Target, a polyisoprenoid-binding protein from Nevskiaceae: MRALIFALALCMSFPTFAAERTLQTAGSRIAFAFKQMNVSMDGSFKKFSGKINFDAAKPETSSIEMLVDIASISIYEEADPEVIKPIWLNAAAFPQARFVSKNVKALGGGRYQATGTLSIKGASREVTVPFEYKEQGANAIVDGQFTLKRGDYKIGEGEWSAVDIVANDVLVKFHLVVAPAAATKR

Starting design, a 93-residue minibinder: GDFEFSDEEFKILKRFLNRLRDDKEDYFDPPPFDDEDSDYLERFRRLAKEAKGSDDPRALNRLLFFYYLFLKKHGDVSPKEFIEFLKKILKEA

Here is the predicted structure of the unmutated complex.
């Protein structure tokens, strides 16, 4: 009994952390594309943040959290006030979208995937997000994309749940510039 | 989805919507307006001018979506009804 308790305490006292990287929002972009009447339309979010603890050598030790300010959406002047309304993104009630990683694994050749929970408009879904990670001087570049279905998050309710005018598939694309946390201490 | 404008259909819709801006045909003659409707008409005209000067299908797409929003404000127009309306315009052209 004492030997087992000591062994468990030793296992519990040995933390493994990936190095935290600072997201540089000014050099980063979170964008999306969707079809409106079968024409590809583009948008982005101007405000977002992240806690990115990524270890390329031990990707399983990584922890990624991204927060996106829904009211910062930019598509075009006429769409922007409509898309934040309750029937769409409902930014007043759900001001942030959130991704929290559960698992990060290597795919080879500087490619990885993060499986985690994506929460939008009060709905949560597990997503798998492939990305490329590349060191670039003191910084790193994270590039990736994945597709979500807006209907899974009730983005476009009632008659808009039909996908005739606004398609169900939304392609999310991201370019993230991350720096070491130590660089911000200077 | 399956809904896509061909290049010829796009030209027809552009000509038709430019006529709406200029000619005020009964087909696009909206119900009586308030001050909010004046703002919609100004934005509609701006988008129509942009679409007339552009070969980018996104310009026409923005105009058509904004026109849908205008129709929705003044009646109970479903997305399906709007698509069928556009198809009728294309068929009649």
């Amino acid at each position: 009994m004492r030997a087992l308790i000591f062994a468990l305490a030793l296992c519990m006292s040995f933390p493994t952390f990936a190095a935290e990287r600072t997201l540089q929002t000014a050099g980063s972009r979170i964008a999306f594309a969707f079809k409106q009447m079968n024409v590809s339309m583009d948008g982005s979010f101007k405000k977002f943040s992240g806690k990115i603890n990524f270890d390329a050598a031990k990707p399983e030790t990584s922890s990624i959290e991204m927060l996106v300010d829904i009211a910062s959406i930019s598509i075009y002047e006429e769409a922007d006030p409509e898309v934040i309304k309750p029937i769409w993104l409902n930014a007043a009630a759900f001001p942030q979208a959130r991704f929290v990683s559960k698992n990060v694994k290597a795919l080879g050749g500087g490619r990885y995937q993060a499986t985690g929970t994506l929460s939008i408009k009060g709905a949560s879904r597990e997503v798998t997000v492939p990305f490329e990670y590349k060191e670039q001087g003191a910084n790193a570049i994270v590039d990736g994309q994945f597709t979500l279905k807006r209907g899974d998050y009730k983005i476009g309710e009632g008659e808009w749940s039909a996908v005739d005018i606004v398609a169900n598939d939304v392609l999310v694309k991201f370019h993230l510039v991350v720096a070491p946390a130590a660089a911000t201490k200077r | 989805g399956d809904f896509e404008f061909s290049d010829e259909e796009f030209k027809i819709l552009k000509r038709f919507l430019n006529r709406l801006r200029d000619d005020k045909e009964d087909y696009f003659d909206p119900p009586p307006f308030d001050d909010e409707d004046s703002d919609y008409l100004e934005r509609f005209r701006r988008l129509a001018k942009e679409a007339k000067g552009s070969d980018d299908p996104r310009a026409l797409n923005r105009l058509l979506f904004f026109y849908y929003l205008f129709l929705k404000k003044h009646g109970d127009v479903s997305p399906k009804e709007f698509i069928e309306f556009l198809k009728k315009i294309l068929k009649e052209a």

The site on the target includes a stretch of strand and loop from Gln36 to Asp42, an acidic patch from Tyr76 to Glu82, and a region around Glu159, Trp160, Asp164 and Ile165. All structures and binding outcomes here are computed, not measured. Each variant makes its swaps in the binder's running best and is compared with it.

## Variant 1: position 83

Q: Ile83, in binder helix 4, rests against the target's Ile165. What does Ile83→Val do?

A: It is predicted to be helpful and becomes the running best. Valine keeps the contact, while the binder's Arg62 gains a salt bridge to target Glu78 and other contacts shift. The shorter side chain may let the helices settle differently.

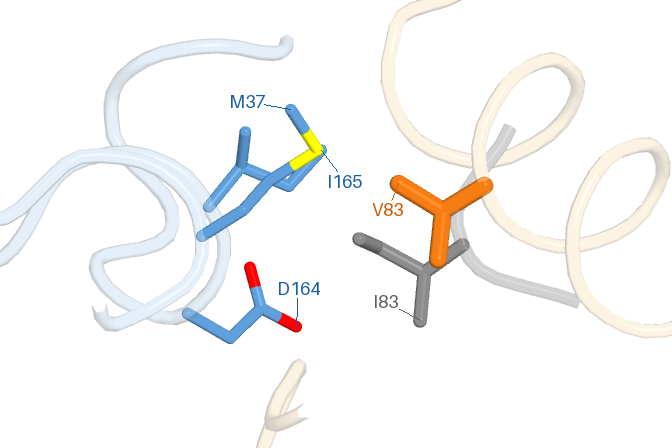
Ile83→Val, with the old side chain gray, the new one orange, and target Met37, Asp164 and Ile165 blue. Each close-up shows one of several predicted models, with close polar atoms joined by dashes; the discussion ignores those that don't recur across predictions.

## Variant 2: positions 46, 64 and 65

Q: Arg46 grazes target Glu77, Leu64 meets target Met37, and Phe65 lies against target Tyr76, Glu78, Ala79 and Glu82. What follows from Arg46→Leu, Leu64→Ala and Phe65→Gln?

A: The variant badly underperforms in silico, and its position on the target becomes uncertain. Losing two large hydrophobic side chains from helix 3 is a plausible cause.

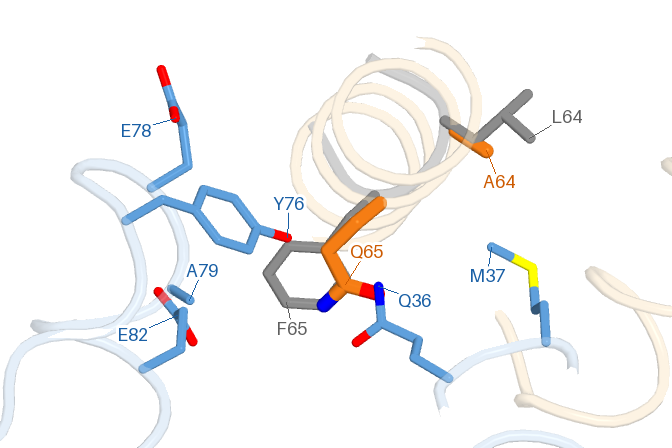
Phe65→Gln and Leu64→Ala, with target Met37, Tyr76, Glu78 and Glu82.

## Variant 3: positions 47, 58 and 86

Q: Leu47 touches target Glu78, Leu86 brushes target Met37, and Arg58 lies on target Met41 while pairing with Asp42. How do Leu47→Met, Arg58→His and Leu86→Phe fare?

A: The predicted effect is strongly negative, with no reliable binding arrangement. Histidine, shorter and mostly neutral, probably cannot replace arginine's salt bridge, though the other swaps may contribute.

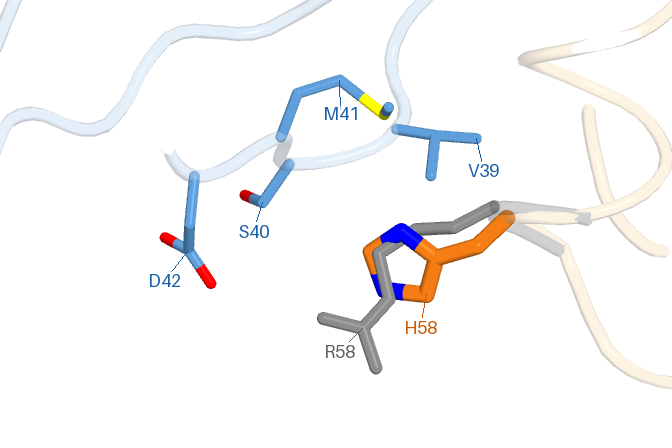
Arg58→His, with target Met41 and Asp42.

## Variant 4: positions 2, 3 and 61

Q: Asp2 has no steady partner, and Phe3 rests on target Asp164 and Ile165. Asn61, in helix 3, hydrogen-bonds to the target's Gln36 backbone and touches Gln36, Val39 and Met41. What about Asp2→Ser, Phe3→Leu and Asn61→Val?

A: This variant is predicted to bind more tightly and takes over as the running best. Ser2 and Leu3 touch the target only lightly. Val61 gives up the hydrogen bond but keeps its neighbors, which suggests this largely greasy patch suits a nonpolar residue.

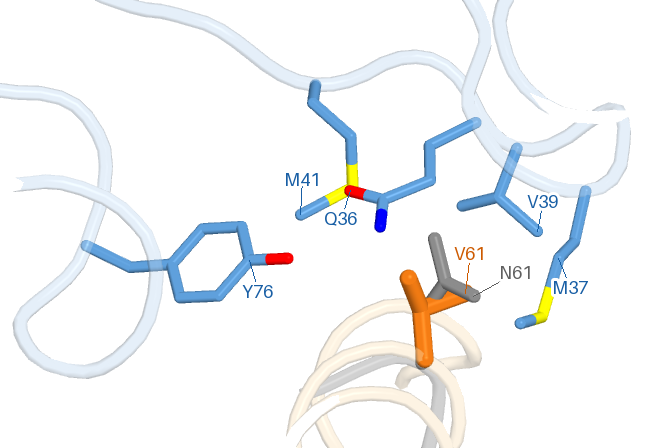
Asn61→Val, with target Gln36, Val39 and Met41.

## Variant 5: positions 61 and 78

Q: Val61 sits against target Gln36, Val39 and Met41, and the binder's Ser78 skims target Glu159. What happens with Val61→Phe and Ser78→Gly?

A: The pair is predicted to be very damaging. Phe61 meets target Met37 and Met41 but loses Gln36 and Val39, and Gly78 has no steady contact. The ring may be too bulky, and glycine may loosen its loop.

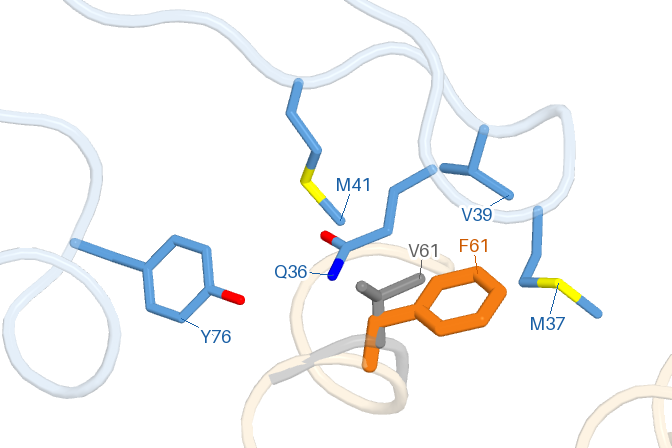
Val61→Phe, with target Gln36, Met37, Val39 and Met41.

## Variant 6: positions 10, 53 and 75

Q: Phe10, in helix 1, touches target Val39, while Gly53 and Gly75 have no lasting target contact. What comes of Phe10→Trp, Gly53→Glu and Gly75→Leu?

A: The variant outperforms the running best in silico and replaces it. Trp10 spans target Met37 and Val39, and the binder's Leu3 and Lys80 gain backbone hydrogen bonds to target Asn38 and Glu159, respectively. The larger ring may cover more hydrophobic surface, while replacing the glycines could steady the helices without touching the target.

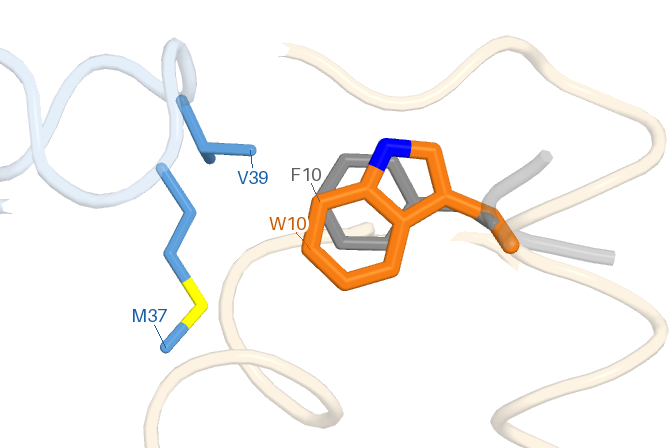
Phe10→Trp, with target Met37 and Val39.

## Variant 7: position 65

Q: Phe65 covers target Tyr76, Glu78, Ala79 and Glu82. What does Phe65→Asn do alone?

A: The design is predicted to bind more weakly. Asn65 hydrogen-bonds to target Gln36 and Tyr76, but the broad packing disappears. Those bonds apparently cannot make up for the ring, which also fits the result with glutamine.

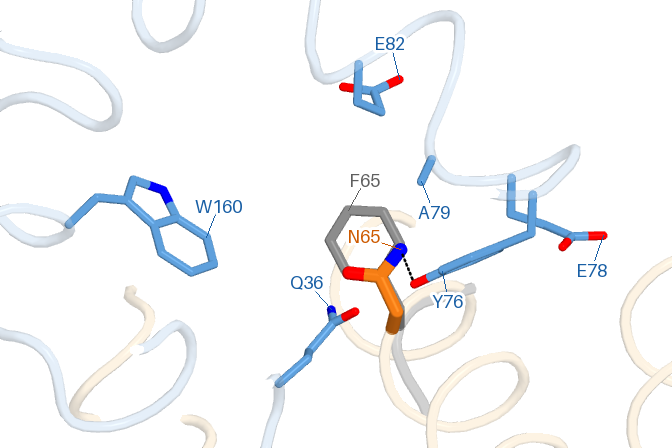
Phe65→Asn, with target Gln36, Tyr76, Ala79 and Glu82.

## Variant 8: positions 47, 68 and 69

Q: Leu47, Tyr68 and Leu69 touch target Glu78, Trp160 and Glu82, respectively. How do Leu47→Ala, Tyr68→Phe and Leu69→Phe turn out?

A: They are predicted to be very harmful. Ala47 loses its contact, though both phenylalanines keep their partners. The binder's Arg43 also loses a salt bridge to target Glu78. Changed bulk might unsettle the helices, but no single cause stands out.

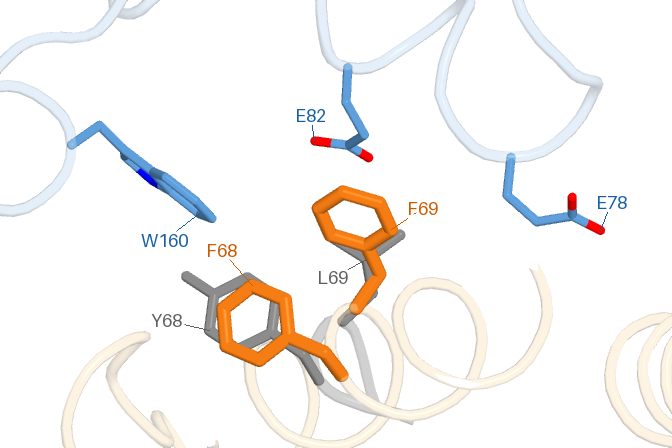
Leu69→Phe and Tyr68→Phe, with target Glu82 and Trp160.

## Variant 9: positions 18, 61 and 92

Q: Val61 contacts target Gln36, Val39 and Met41, whereas Asn18 and Glu92 have no steady partners. What is the effect of Asn18→Gly, Val61→Asn and Glu92→Ser?

A: The predicted effect is negative. Asn61 hydrogen-bonds to target Gln36, but the binder's Leu3 and Lys80 lose their backbone bonds to the target. This fits a nonpolar preference at 61, although Gly18 could also weaken helix 1.

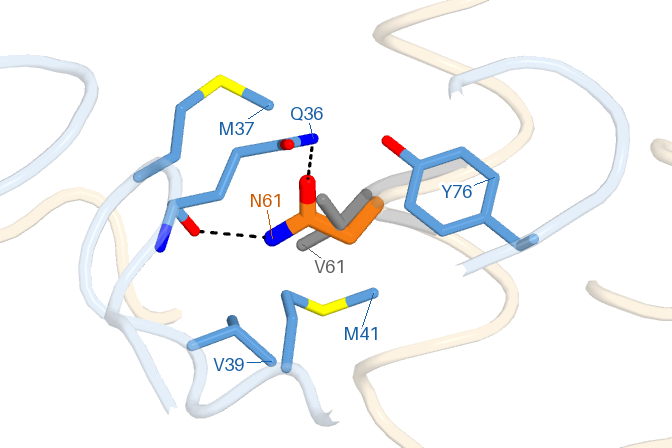
Val61→Asn, with target Gln36, Val39 and Met41.

## Variant 10: positions 57 and 66

Q: In helix 3, Pro57 leans on target Val39 and Phe66 on target Glu78. What do Pro57→Lys and Phe66→Ser bring?

A: They are predicted to be advantageous, giving a new running best. Lys57 still touches Val39, while Ser66 only grazes Glu78 and the binder's Leu47 leaves it. The contacts do not explain the gain, though lysine's charge may suit this acidic site.

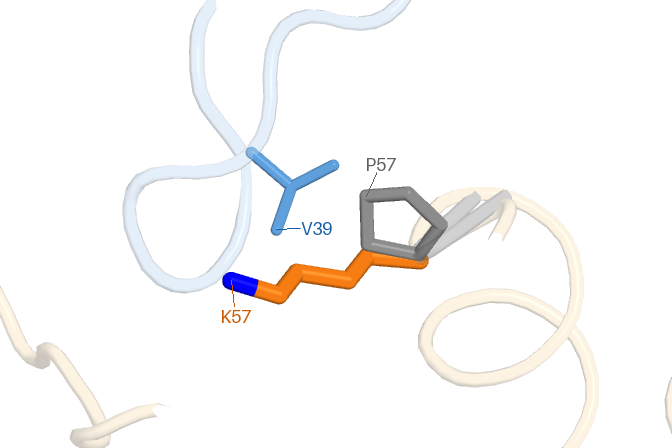
Pro57→Lys, with target Val39.

## Variant 11: position 32

Q: Pro32 lies in a binder loop with no steady target contact. Does Pro32→Lys matter?

A: It is predicted to be harmless but no improvement, so proline stays. Lysine finds no partner either, probably being too distant.

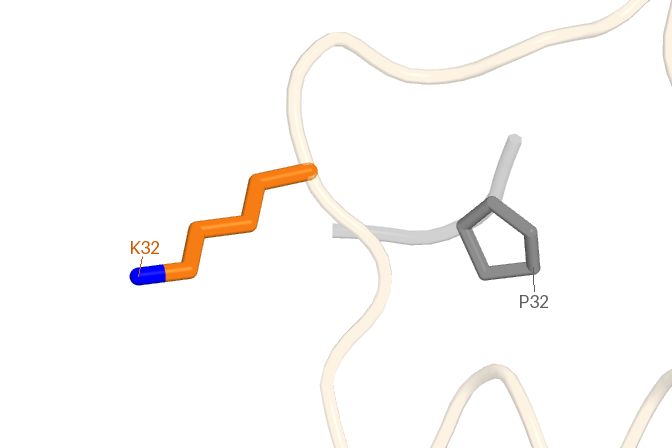
Pro32→Lys, with the old binder laid onto the new pose and no target residue near enough to draw.

## Variant 12: positions 4, 7 and 71

Q: Glu4 touches and hydrogen-bonds to target Asn38, while Asp7 and Leu71 have no regular target contact. What follows from Glu4→Ala, Asp7→Glu and Leu71→Ala?

A: The variant underperforms in silico. Ala4 only brushes target Met37 and Asn38, and neighboring Leu3 loses its backbone bonds to the target. Glutamate may help anchor this end of the binder, though trimming Leu71 could also affect the fold.

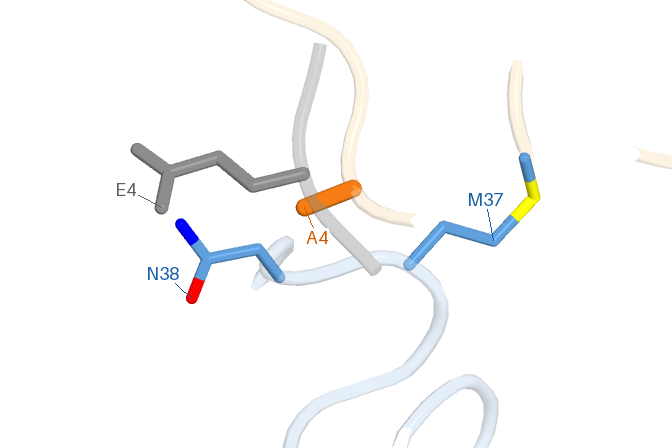
Glu4→Ala, with target Met37 and Asn38.

## Variant 13: positions 3, 43 and 61

Q: Leu3 makes backbone hydrogen bonds with target Asn38 and Asp164, Arg43 pairs with target Glu77, and Val61 meets target Gln36, Val39 and Met41. What about Leu3→Val, Arg43→Glu and Val61→Ile?

A: The set is predicted to be tolerated, roughly matching the running best, which stays. Val3 keeps the backbone bonds, Ile61 also reaches target Met37, and Glu43 sits near the like charge of Glu77. Either that salt bridge matters little or the other swaps offset its loss.

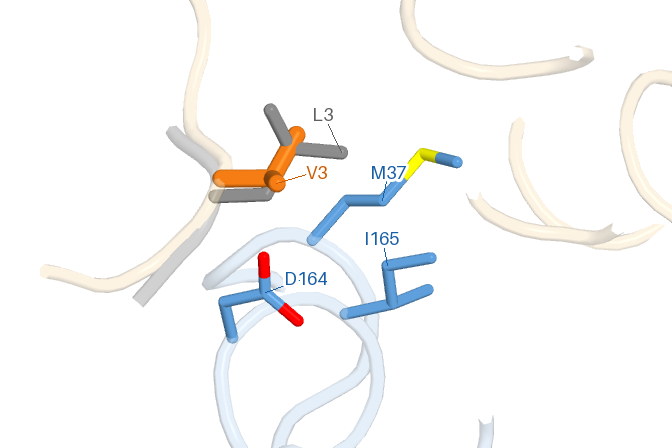
Leu3→Val, with target Met37, Asp164 and Ile165.

## Variant 14: positions 57, 62 and 69

Q: Lys57 touches target Val39, Arg62 lies on target Tyr76 and pairs with Glu78, and Leu69 meets target Glu82. How do Lys57→Ser, Arg62→Met and Leu69→Ala fare?

A: The variant is predicted to bind far more weakly. Ser57 keeps its contact, Met62 touches target Met41 and Tyr76 without a salt bridge, and Ala69 loses its partner. Removing two positive charges near an acidic surface may hurt, as may the lost leucine.

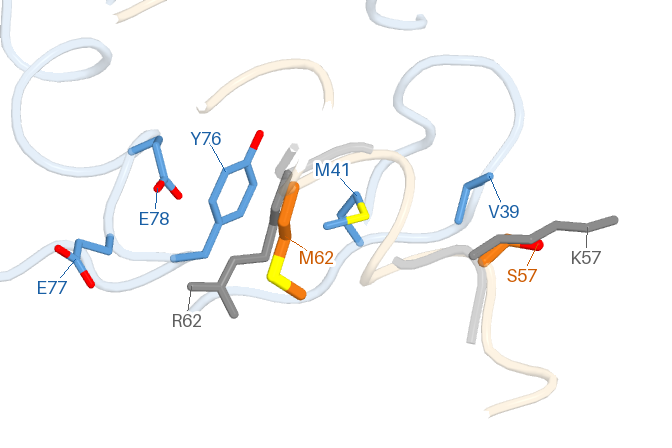
Arg62→Met and Lys57→Ser, with target Val39, Met41, Tyr76 and Glu78.

## Variant 15: positions 15, 21 and 24

Q: Arg15, Arg21 and Lys24, in helix 1, have no steady target contacts. What do Arg15→Lys, Arg21→Lys and Lys24→Phe do?

A: The predicted effect is positive, and this becomes the running best. None of the new residues engages the target, so contacts offer no explanation. An effect on the binder's own fold is possible.

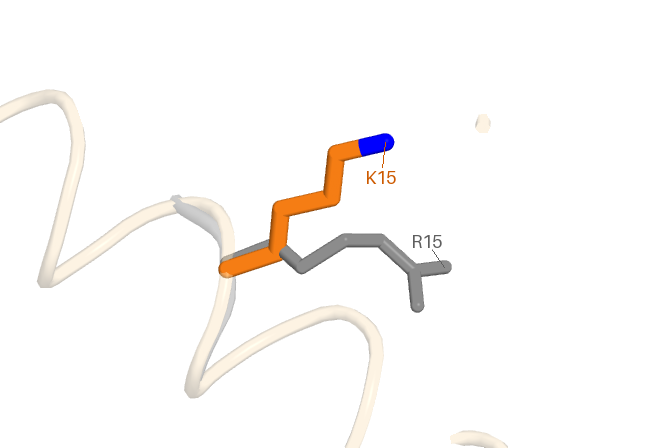
Arg15→Lys, with no target residue near enough to draw.

## Variant 16: positions 3 and 64

Q: Leu3 bonds through its backbone to target Asn38 and Asp164 and touches Ile165, while Leu64 rests on target Met37. What comes of Leu3→Phe and Leu64→Phe?

A: Together they are predicted to be harmful. Both rings contact Met37, but Phe3 lacks the backbone bonds and the Ile165 contact. The extra bulk may push the binder's opening loop out of place.

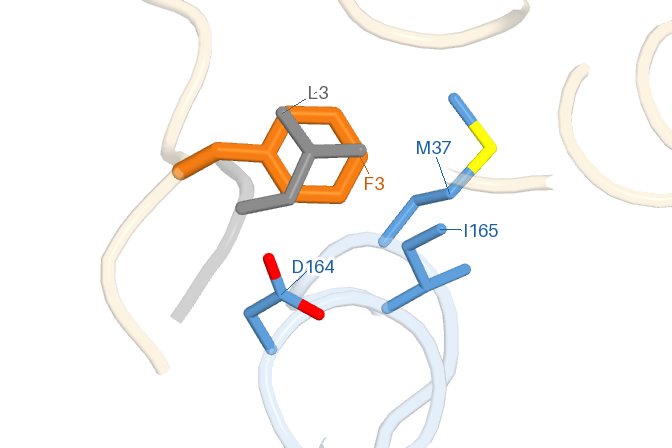
Leu3→Phe, with target Met37, Asp164 and Ile165.

## Variant 17: positions 4 and 61

Q: Glu4 hydrogen-bonds to target Asn38, and Val61 sits against target Gln36, Val39 and Met41. What happens with Glu4→Lys and Val61→Glu?

A: The design is predicted to bind more weakly. Lys4 touches Asn38 without the hydrogen bond, and Glu61 gains one to Gln36 but loses Val39. A charge probably suits this greasy patch poorly, though either swap could be responsible.

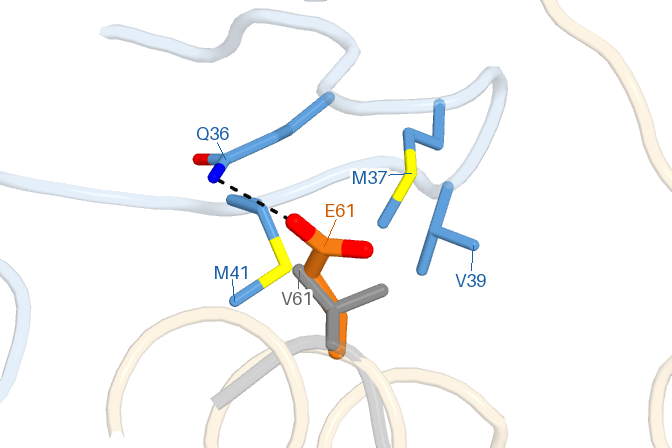
Val61→Glu, with target Gln36, Val39 and Met41.

## The final design

The overall best is variant 15, which accumulates the swaps of variants 1, 4, 6, 10 and 15. It far outperforms the start in silico, and its interface is predicted with confidence.

Final sequence: GSLEFSDEEWKILKKFLNRLKDDFEDYFDPPPFDDEDSDYLERFRRLAKEAKESDDKRALVRLLFSYYLFLKKHLDVSPKEFVEFLKKILKEA

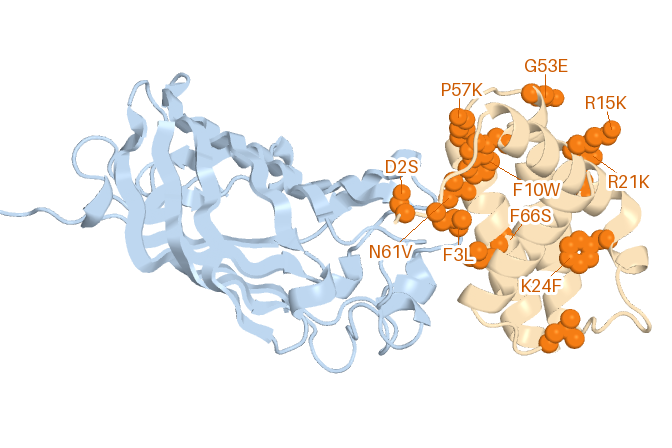
The final complex, target pale blue and binder pale orange, with side chains that differ from the start as orange spheres.

## What this target wants

Most swaps came in groups, so preferences at individual positions are largely inferred. The predictions favor a hydrophobic face on binder helix 3. Phe65, covering the target's Tyr76 patch and Trp160, has the most direct support. Position 61 appears to want a compact nonpolar residue, valine or perhaps isoleucine, against target Val39 and Met41. Leu64, Tyr68 and Leu69 complete the face, with Trp10 over target Met37 and Val39, and Val83 against target Ile165.

Around that face, the predictions favor Arg58 and Arg62 paired with target Asp42 and Glu78. Leucine or valine at binder position 3 allows backbone bonds to target Asn38 and Asp164, with Glu4 alongside. The binder's Ser78, Pro79 and Lys80 hold target Glu159.

The modelled results argue against polar replacements at 61 or 65, even ones that add hydrogen bonds, against phenylalanine at 3, 61, 64 or 69, against alanine at 64 or 69, and against giving up the arginines at 58 and 62.